# A minibinder on a GNAT family acetyltransferase

The starting design is a helical, 78-residue minibinder set against a GNAT family acetyltransferase from Halobacteriales.

Target: MTTVRSATPGEYPAVRSILNAAMLTVPSGLLARGSVLVACDDDRILGGLVLVGDSIEAVAVRPGRRGQGLGTALIERAAARRPRLRAGFDPSVRPFYDSLGFDITCDDGRCEGVLDAG

Starting design: SEKEKKIYRNLVDDWEELTMEKFREKNPEKVKEYQLDLPTANGEEAEKLKMEAFNSLSKEDQKEIINKIIELLKKALQ

Co-folded model of the target and the binder:
Amino acid sequence: MTTVRSATPGEYPAVRSILNAAMLTVPSGLLARGSVLVACDDDRILGGLVLVGDSIEAVAVRPGRRGQGLGTALIERAAARRPRLRAGFDPSVRPFYDSLGFDITCDDGRCEGVLDAG
Amino acid sequence: SEKEKKIYRNLVDDWEELTMEKFREKNPEKVKEYQLDLPTANGEEAEKLKMEAFNSLSKEDQKEIINKIIELLKKALQ
Repeated sequence: MTTVRSATPGEYPAVRSILNAAMLTVPSGLLARGSVLVACDDDRILGGLVLVGDSIEAVAVRPGRRGQGLGTALIERAAARRPRLRAGFDPSVRPFYDSLGFDITCDDGRCEGVLDAG
Repeated sequence: SEKEKKIYRNLVDDWEELTMEKFREKNPEKVKEYQLDLPTANGEEAEKLKMEAFNSLSKEDQKEIINKIIELLKKALQ
């Protein structure tokens, strides 16, 4: 039932709301200068990912929808678009990126990962 | 019914969003500048965290959120 696809510009406010609810800073103009993916159940957006170049600048899934593979699906769709992905994240989420095969380096409470998709 | 289950799930999403937006407003120091949020937390853990956020809000804020959810439910049942 859940699909992953590009967001339309009319969906950007919903994506921003999900990112804001995840306690992430969303710089002005981020979605407009990036590629935005959404995980949807019918027309309801359950999660989103913002990609700028090779960098995943934001990804979040609604709290009640986590643990169902939506974050993985968003990352895998991004990896299908780029030969390399980069991400910065808190060490507490390292297991997620480890499981996807990211090459991870962590220092002073900040982790960075690189995934060569092929 | 499947329709009613979907309405419920969507209302929970809306309650979460309203709760976390208010929590963010009241706790700006907890906003992460470059953190990618977790798709890895299990549903039970995520449920606990959002309940803690809701319970930390004032009664006035809690009532405001509940009133908005009531309005959304009325709209969904039209």

The binder's helix 1 presents acidic side chains to target Arg44, Arg62 and Arg65, then runs past target Asn20, Ala21 and Met23. Helix 2 follows the target's Met23–Thr25 loop and reaches toward its Phe96, while helix 3 rests by target Pro63. All structures and binding effects here come from computation, not measurement. Each design alters the baseline, meaning the best binder so far.

## Along helix 1

Would Asp13Gln be a predicted gain or a loss for binding? A large loss. Binder Asp13 forms a salt bridge with target Arg65 and lies against Arg62. The variant cannot be placed reliably, so its contacts are unknown, but removing a negative charge among arginines is a plausible cause.

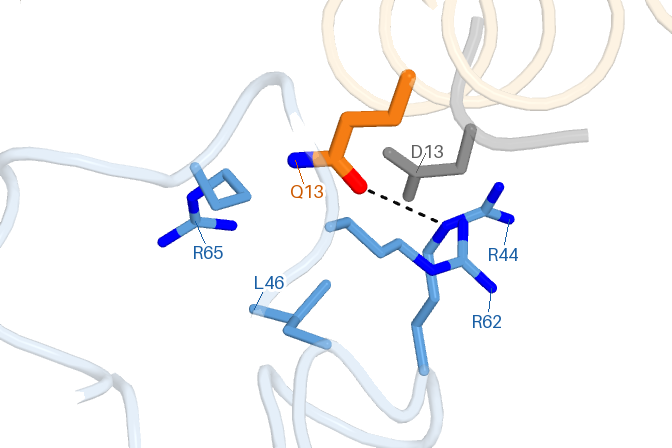
Asp13Gln beside target Arg44, Arg62 and Arg65, with the old side chain gray, the new one orange and target residues blue. The close-ups each come from a single predicted structure, whose polar contacts are dashed; the text counts only contacts that most of the models share.

Which better describes the modelled Met20Ile design: a stronger binder than the baseline, or a weaker one? A weaker one. Methionine touches target Ala21 and Met23, whereas the shorter, branched isoleucine reaches only Ala21. Lost reach may be responsible, although binder Asp37 and Leu38 also lose contacts.

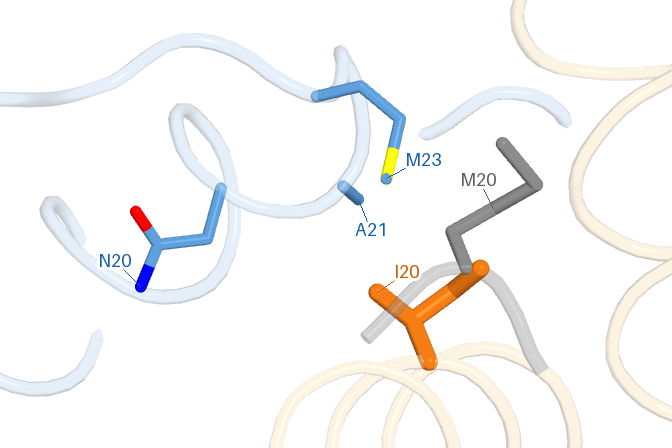
Met20Ile with target Asn20, Ala21 and Met23.

Could you say whether Glu21Leu improves predicted affinity? Yes, greatly, and this design becomes the baseline. Glutamate only grazes target Ser17 and Asn20, while leucine settles against target Asn20 and Ala21. A nonpolar side chain probably covers this helical surface better, outweighing the packing lost at binder Glu17, Asp37 and Leu38.

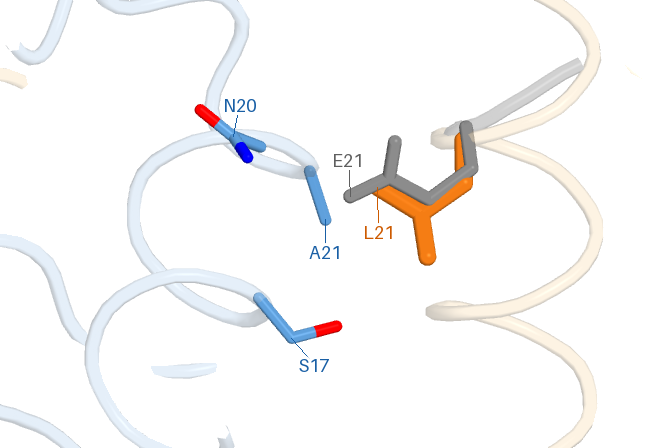
Glu21Leu with target Ser17, Asn20 and Ala21.

Is Asp13Tyr a gain or a loss for computed binding? A large loss. In this baseline, the aspartate pairs with target Arg44 and Arg65. Tyrosine spreads over both, along with target Leu46 and Arg62, but its neutral ring apparently cannot make up for the salt bridges.

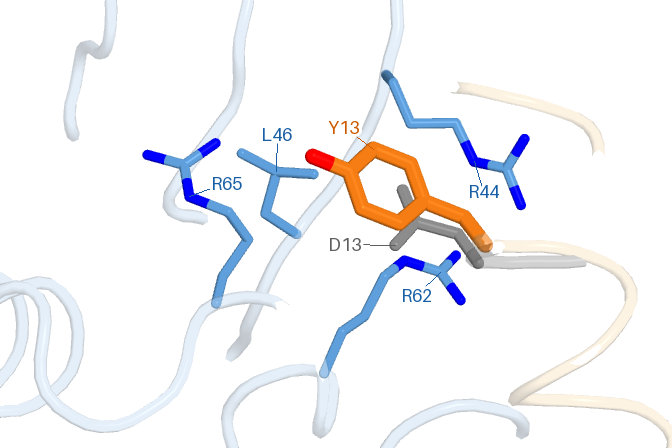
Asp13Tyr with target Arg44, Leu46, Arg62 and Arg65.

## Across helices 1 and 2

Is the Leu38Met design, altered in helix 2, predicted to be stronger or weaker? Neither; it is about equivalent, and the baseline stays. Leucine now sits among target Val59, Ala60, Ile75 and Phe96. Methionine keeps Val59 and Phe96, suggesting that either nonpolar side chain suits this patch.

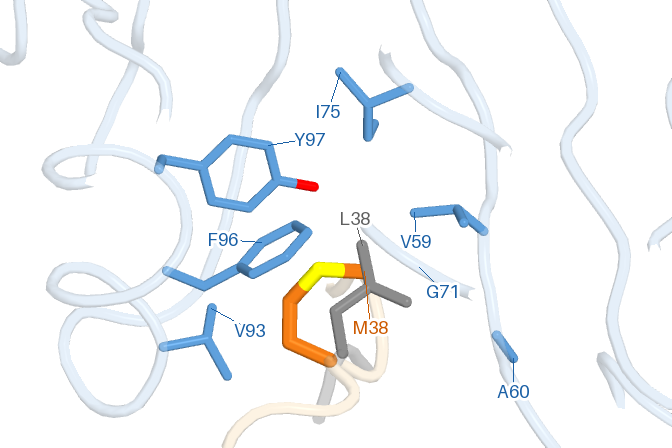
Leu38Met with target Val59, Ala60, Ile75 and Phe96.

Does Asp13Gly improve the expected affinity? No, it drops sharply. Glycine gives up the salt bridges to target Arg44 and Arg65 and scarcely reaches Arg62. It may also loosen helix 1, but missing charge is the explanation that fits glutamine, tyrosine and glycine alike.

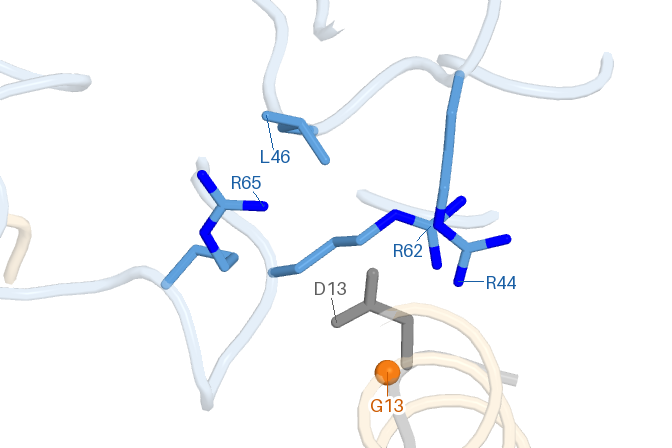
Asp13Gly with target Arg44, Arg62 and Arg65.

Would Gln35Trp, in helix 2, bring a predicted gain or a loss? Neither, so glutamine stays. Glutamine brushes target Leu24 and Phe89, while tryptophan lies against target Gly88 and Phe89. The contacts do not explain why the added packing brings no benefit.

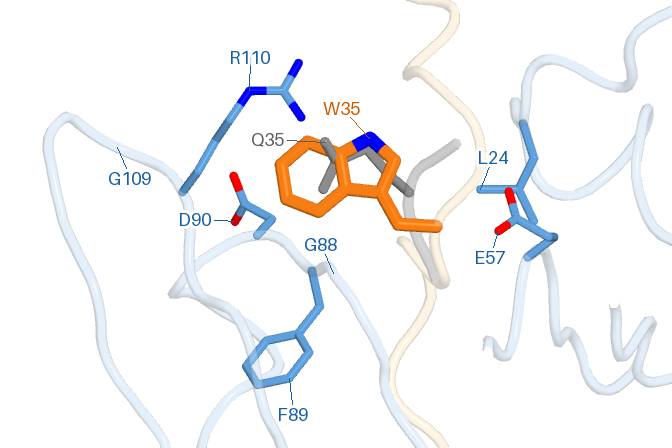
Gln35Trp with target Leu24, Gly88 and Phe89.

Does Arg24Asn, in helix 1, give a stronger or a weaker modelled binder? A much weaker one. Arginine hydrogen-bonds to the target backbone at Asn20 and Leu24. Asparagine keeps the Asn20 bond and contact with target Met23, but seems too short to reach Leu24 as well.

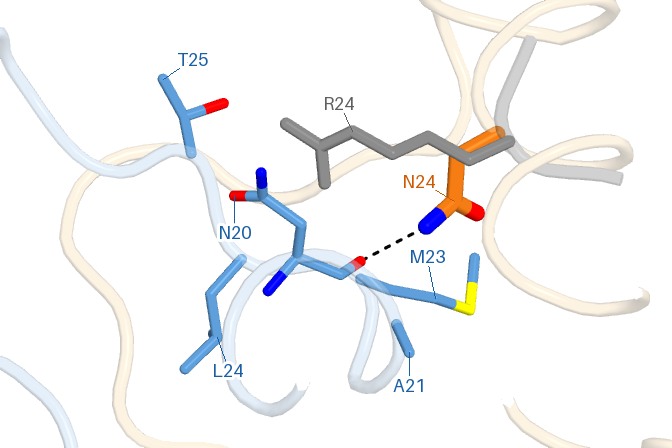
Arg24Asn with target Asn20, Met23 and Leu24.

Can you tell whether Glu33Ser, in helix 2, raises computed affinity? No, it holds steady, and the baseline stands. Glutamate skims target Thr25 and Arg110, and serine skims only Thr25, so there is probably little to lose.

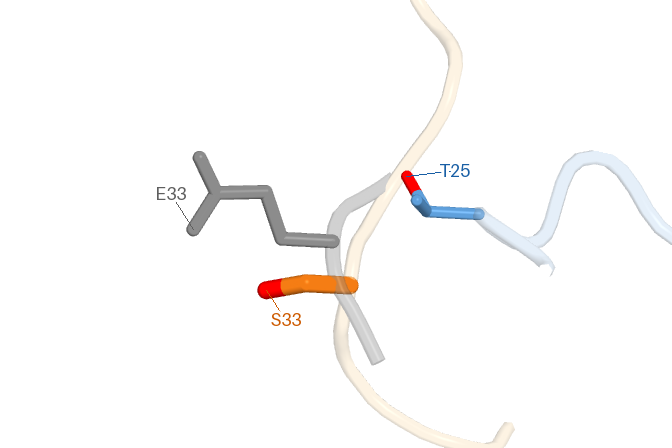
Glu33Ser with target Thr25.

Is Pro39Gln, in helix 2, a gain or a loss for predicted binding? A gain, and it joins Leu21 in the baseline. Proline rests on target Arg66 and Phe96; glutamine meets target Val93 instead. The binder shifts, bringing its Tyr34 and Gln35 against target Met23 while its Lys32 loses hydrogen bonds to that loop. Removing a proline may relax the helix, so the benefit could lie in the whole rearrangement.

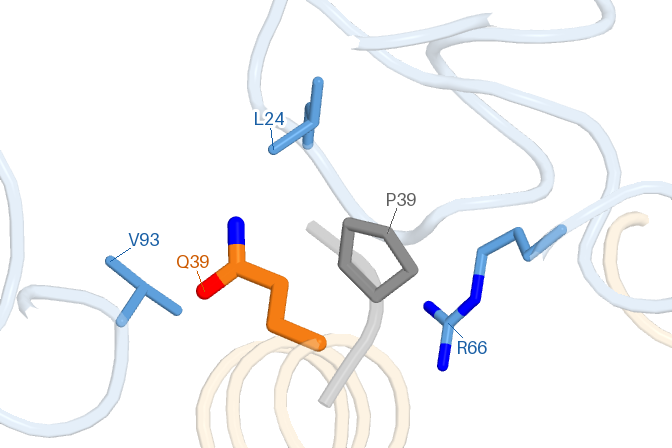
Pro39Gln with target Leu24, Arg66 and Val93, the old binder superimposed on the new pose.

Which is expected of Arg24His: stronger binding or weaker? Much weaker. Histidine retains arginine's packing against target Asn20 and Met23 and its bond to the Asn20 backbone, but, like asparagine, misses target Leu24. That shared loss suggests arginine's reach matters, and its charge may too. The pose also moves, separating binder Gln39 and Thr40 from target Val93 and Ser92.

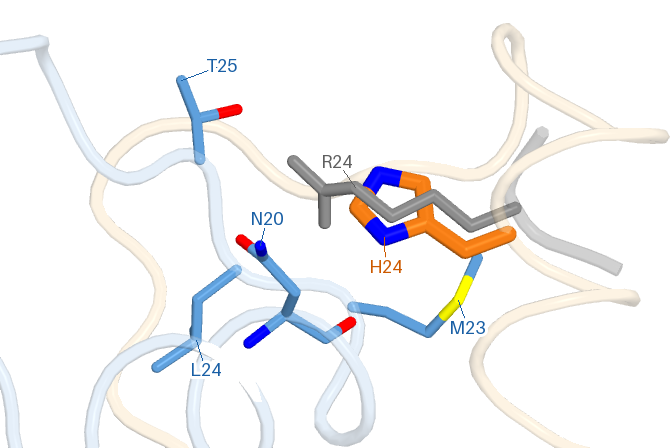
Arg24His with target Asn20, Met23 and Leu24.

## Around target Pro63 and Arg44

Could you say whether Lys50Val, in helix 3, improves modelled affinity? Yes, and it is carried into the baseline. Lysine hardly meets target Pro63 and Gly64, whereas valine nestles against Pro63. Binder Ala46 also gains contact with target Pro63 and Arg66. A compact nonpolar group plausibly suits the proline ring and lets helix 3 settle closer.

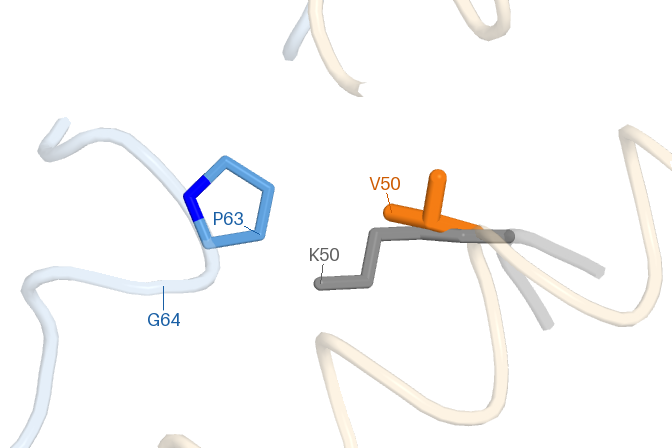
Lys50Val with target Pro63 and Gly64.

Would Asn10Gln, in helix 1, be a computed gain or a loss? Neither, so asparagine remains. Both lie against target Arg44. A hydrogen bond to target Arg65 gives way to a backbone hydrogen bond with Arg44, apparently an even trade.

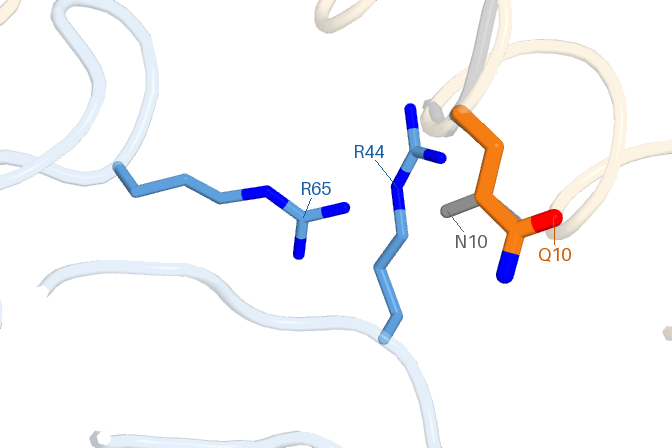
Asn10Gln with target Arg44 and Arg65.

Is the Asp14Pro design predicted to bind more strongly or more weakly? Far more weakly. Aspartate forms a salt bridge with target Arg44, while proline makes no lasting contact. Proline may also distort helix 1, where neighbouring salt bridges rearrange; this design cannot separate the effects of charge and backbone.

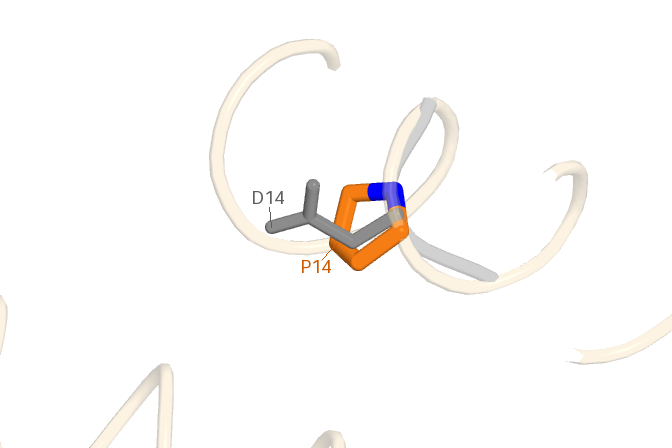
Asp14Pro with the old binder superimposed on the new pose and no target residue near enough to draw.

## Along the target's loops

Does Val31Lys, in helix 2, improve predicted affinity? No, it is about level, and valine stays. Lysine keeps valine's contact with target Met23 and adds packing and a hydrogen bond to target Thr25. The cost of ordering a flexible side chain may offset these additions.

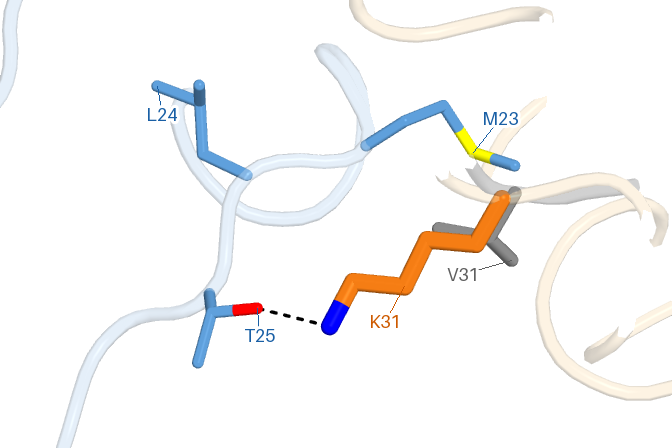
Val31Lys with target Met23 and Thr25.

Is Glu47Arg, in helix 3, an expected gain or a loss? Neither, leaving the baseline unchanged. Glutamate lies against target Gly64, which arginine only brushes. Tolerance of the reversal suggests that charge matters little here.

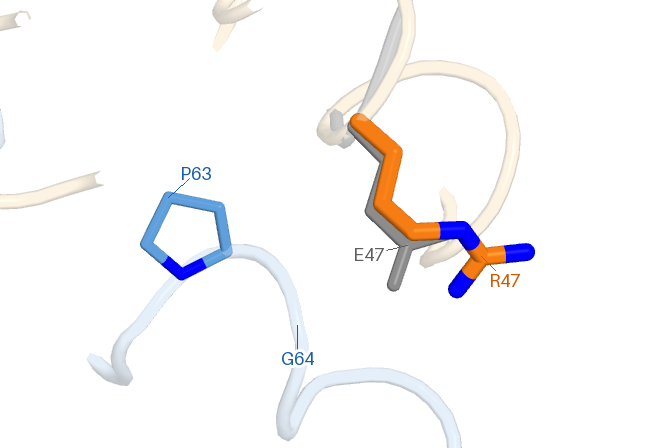
Glu47Arg with target Pro63 and Gly64.

Does Leu36Asp, in helix 2, make the modelled binder stronger or weaker? Neither, and leucine is kept. Although it starts out among target residues such as Ile56 and Tyr97, in this baseline leucine touches only target Asp90. Aspartate finds no stable partner, so that contact seems to be worth little.

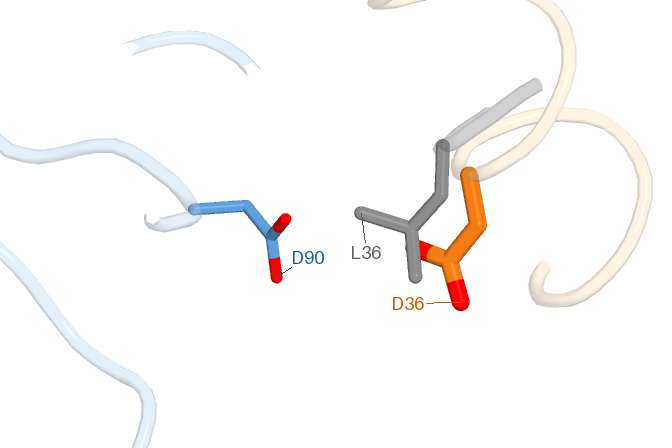
Leu36Asp with target Asp90.

Can you tell whether Glu16Gln, in helix 1, improves computed affinity? No, it stays about the same, and glutamate remains. Glutamine loses packing against target Pro63 but preserves the hydrogen bond to the target's Gly64 backbone, which does not require a charge.

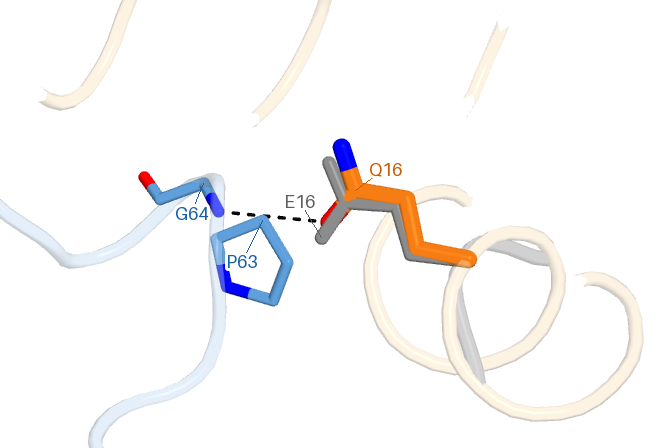
Glu16Gln with target Pro63 and Gly64.

## The whole interface

The best design combines Glu21Leu, Pro39Gln and Lys50Val. It is predicted to bind far better than the start, and its interface is modelled with confidence.

Best design: SEKEKKIYRNLVDDWEELTMLKFREKNPEKVKEYQLDLQTANGEEAEKLVMEAFNSLSKEDQKEIINKIIELLKKALQ

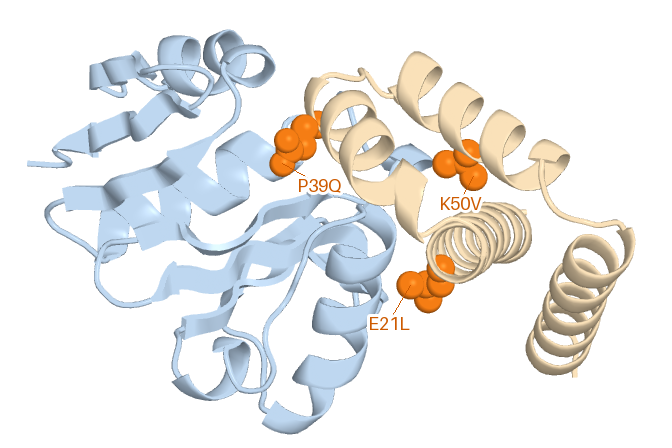
The whole complex, with the target pale blue, the binder pale orange and the Glu21Leu, Pro39Gln and Lys50Val side chains as orange spheres.

The predictions favor a binder anchored through helix 1. Aspartates at binder positions 13 and 14 face the target's arginines, Met20 and Leu21 supply nonpolar packing around target Ala21, and Arg24 spans the target backbone from Asn20 to Leu24. Beyond that helix, they favor glutamine over proline at binder position 39 and a compact valine at 50, against target Pro63.

They argue against removing the acids at binder positions 13 and 14, putting proline into helix 1, or shortening the reach at 20 or 24. Binder positions 10, 16, 31, 33, 35, 36, 38 and 47 tolerate the substitutions tried, and added contacts alone do not ensure better predicted binding.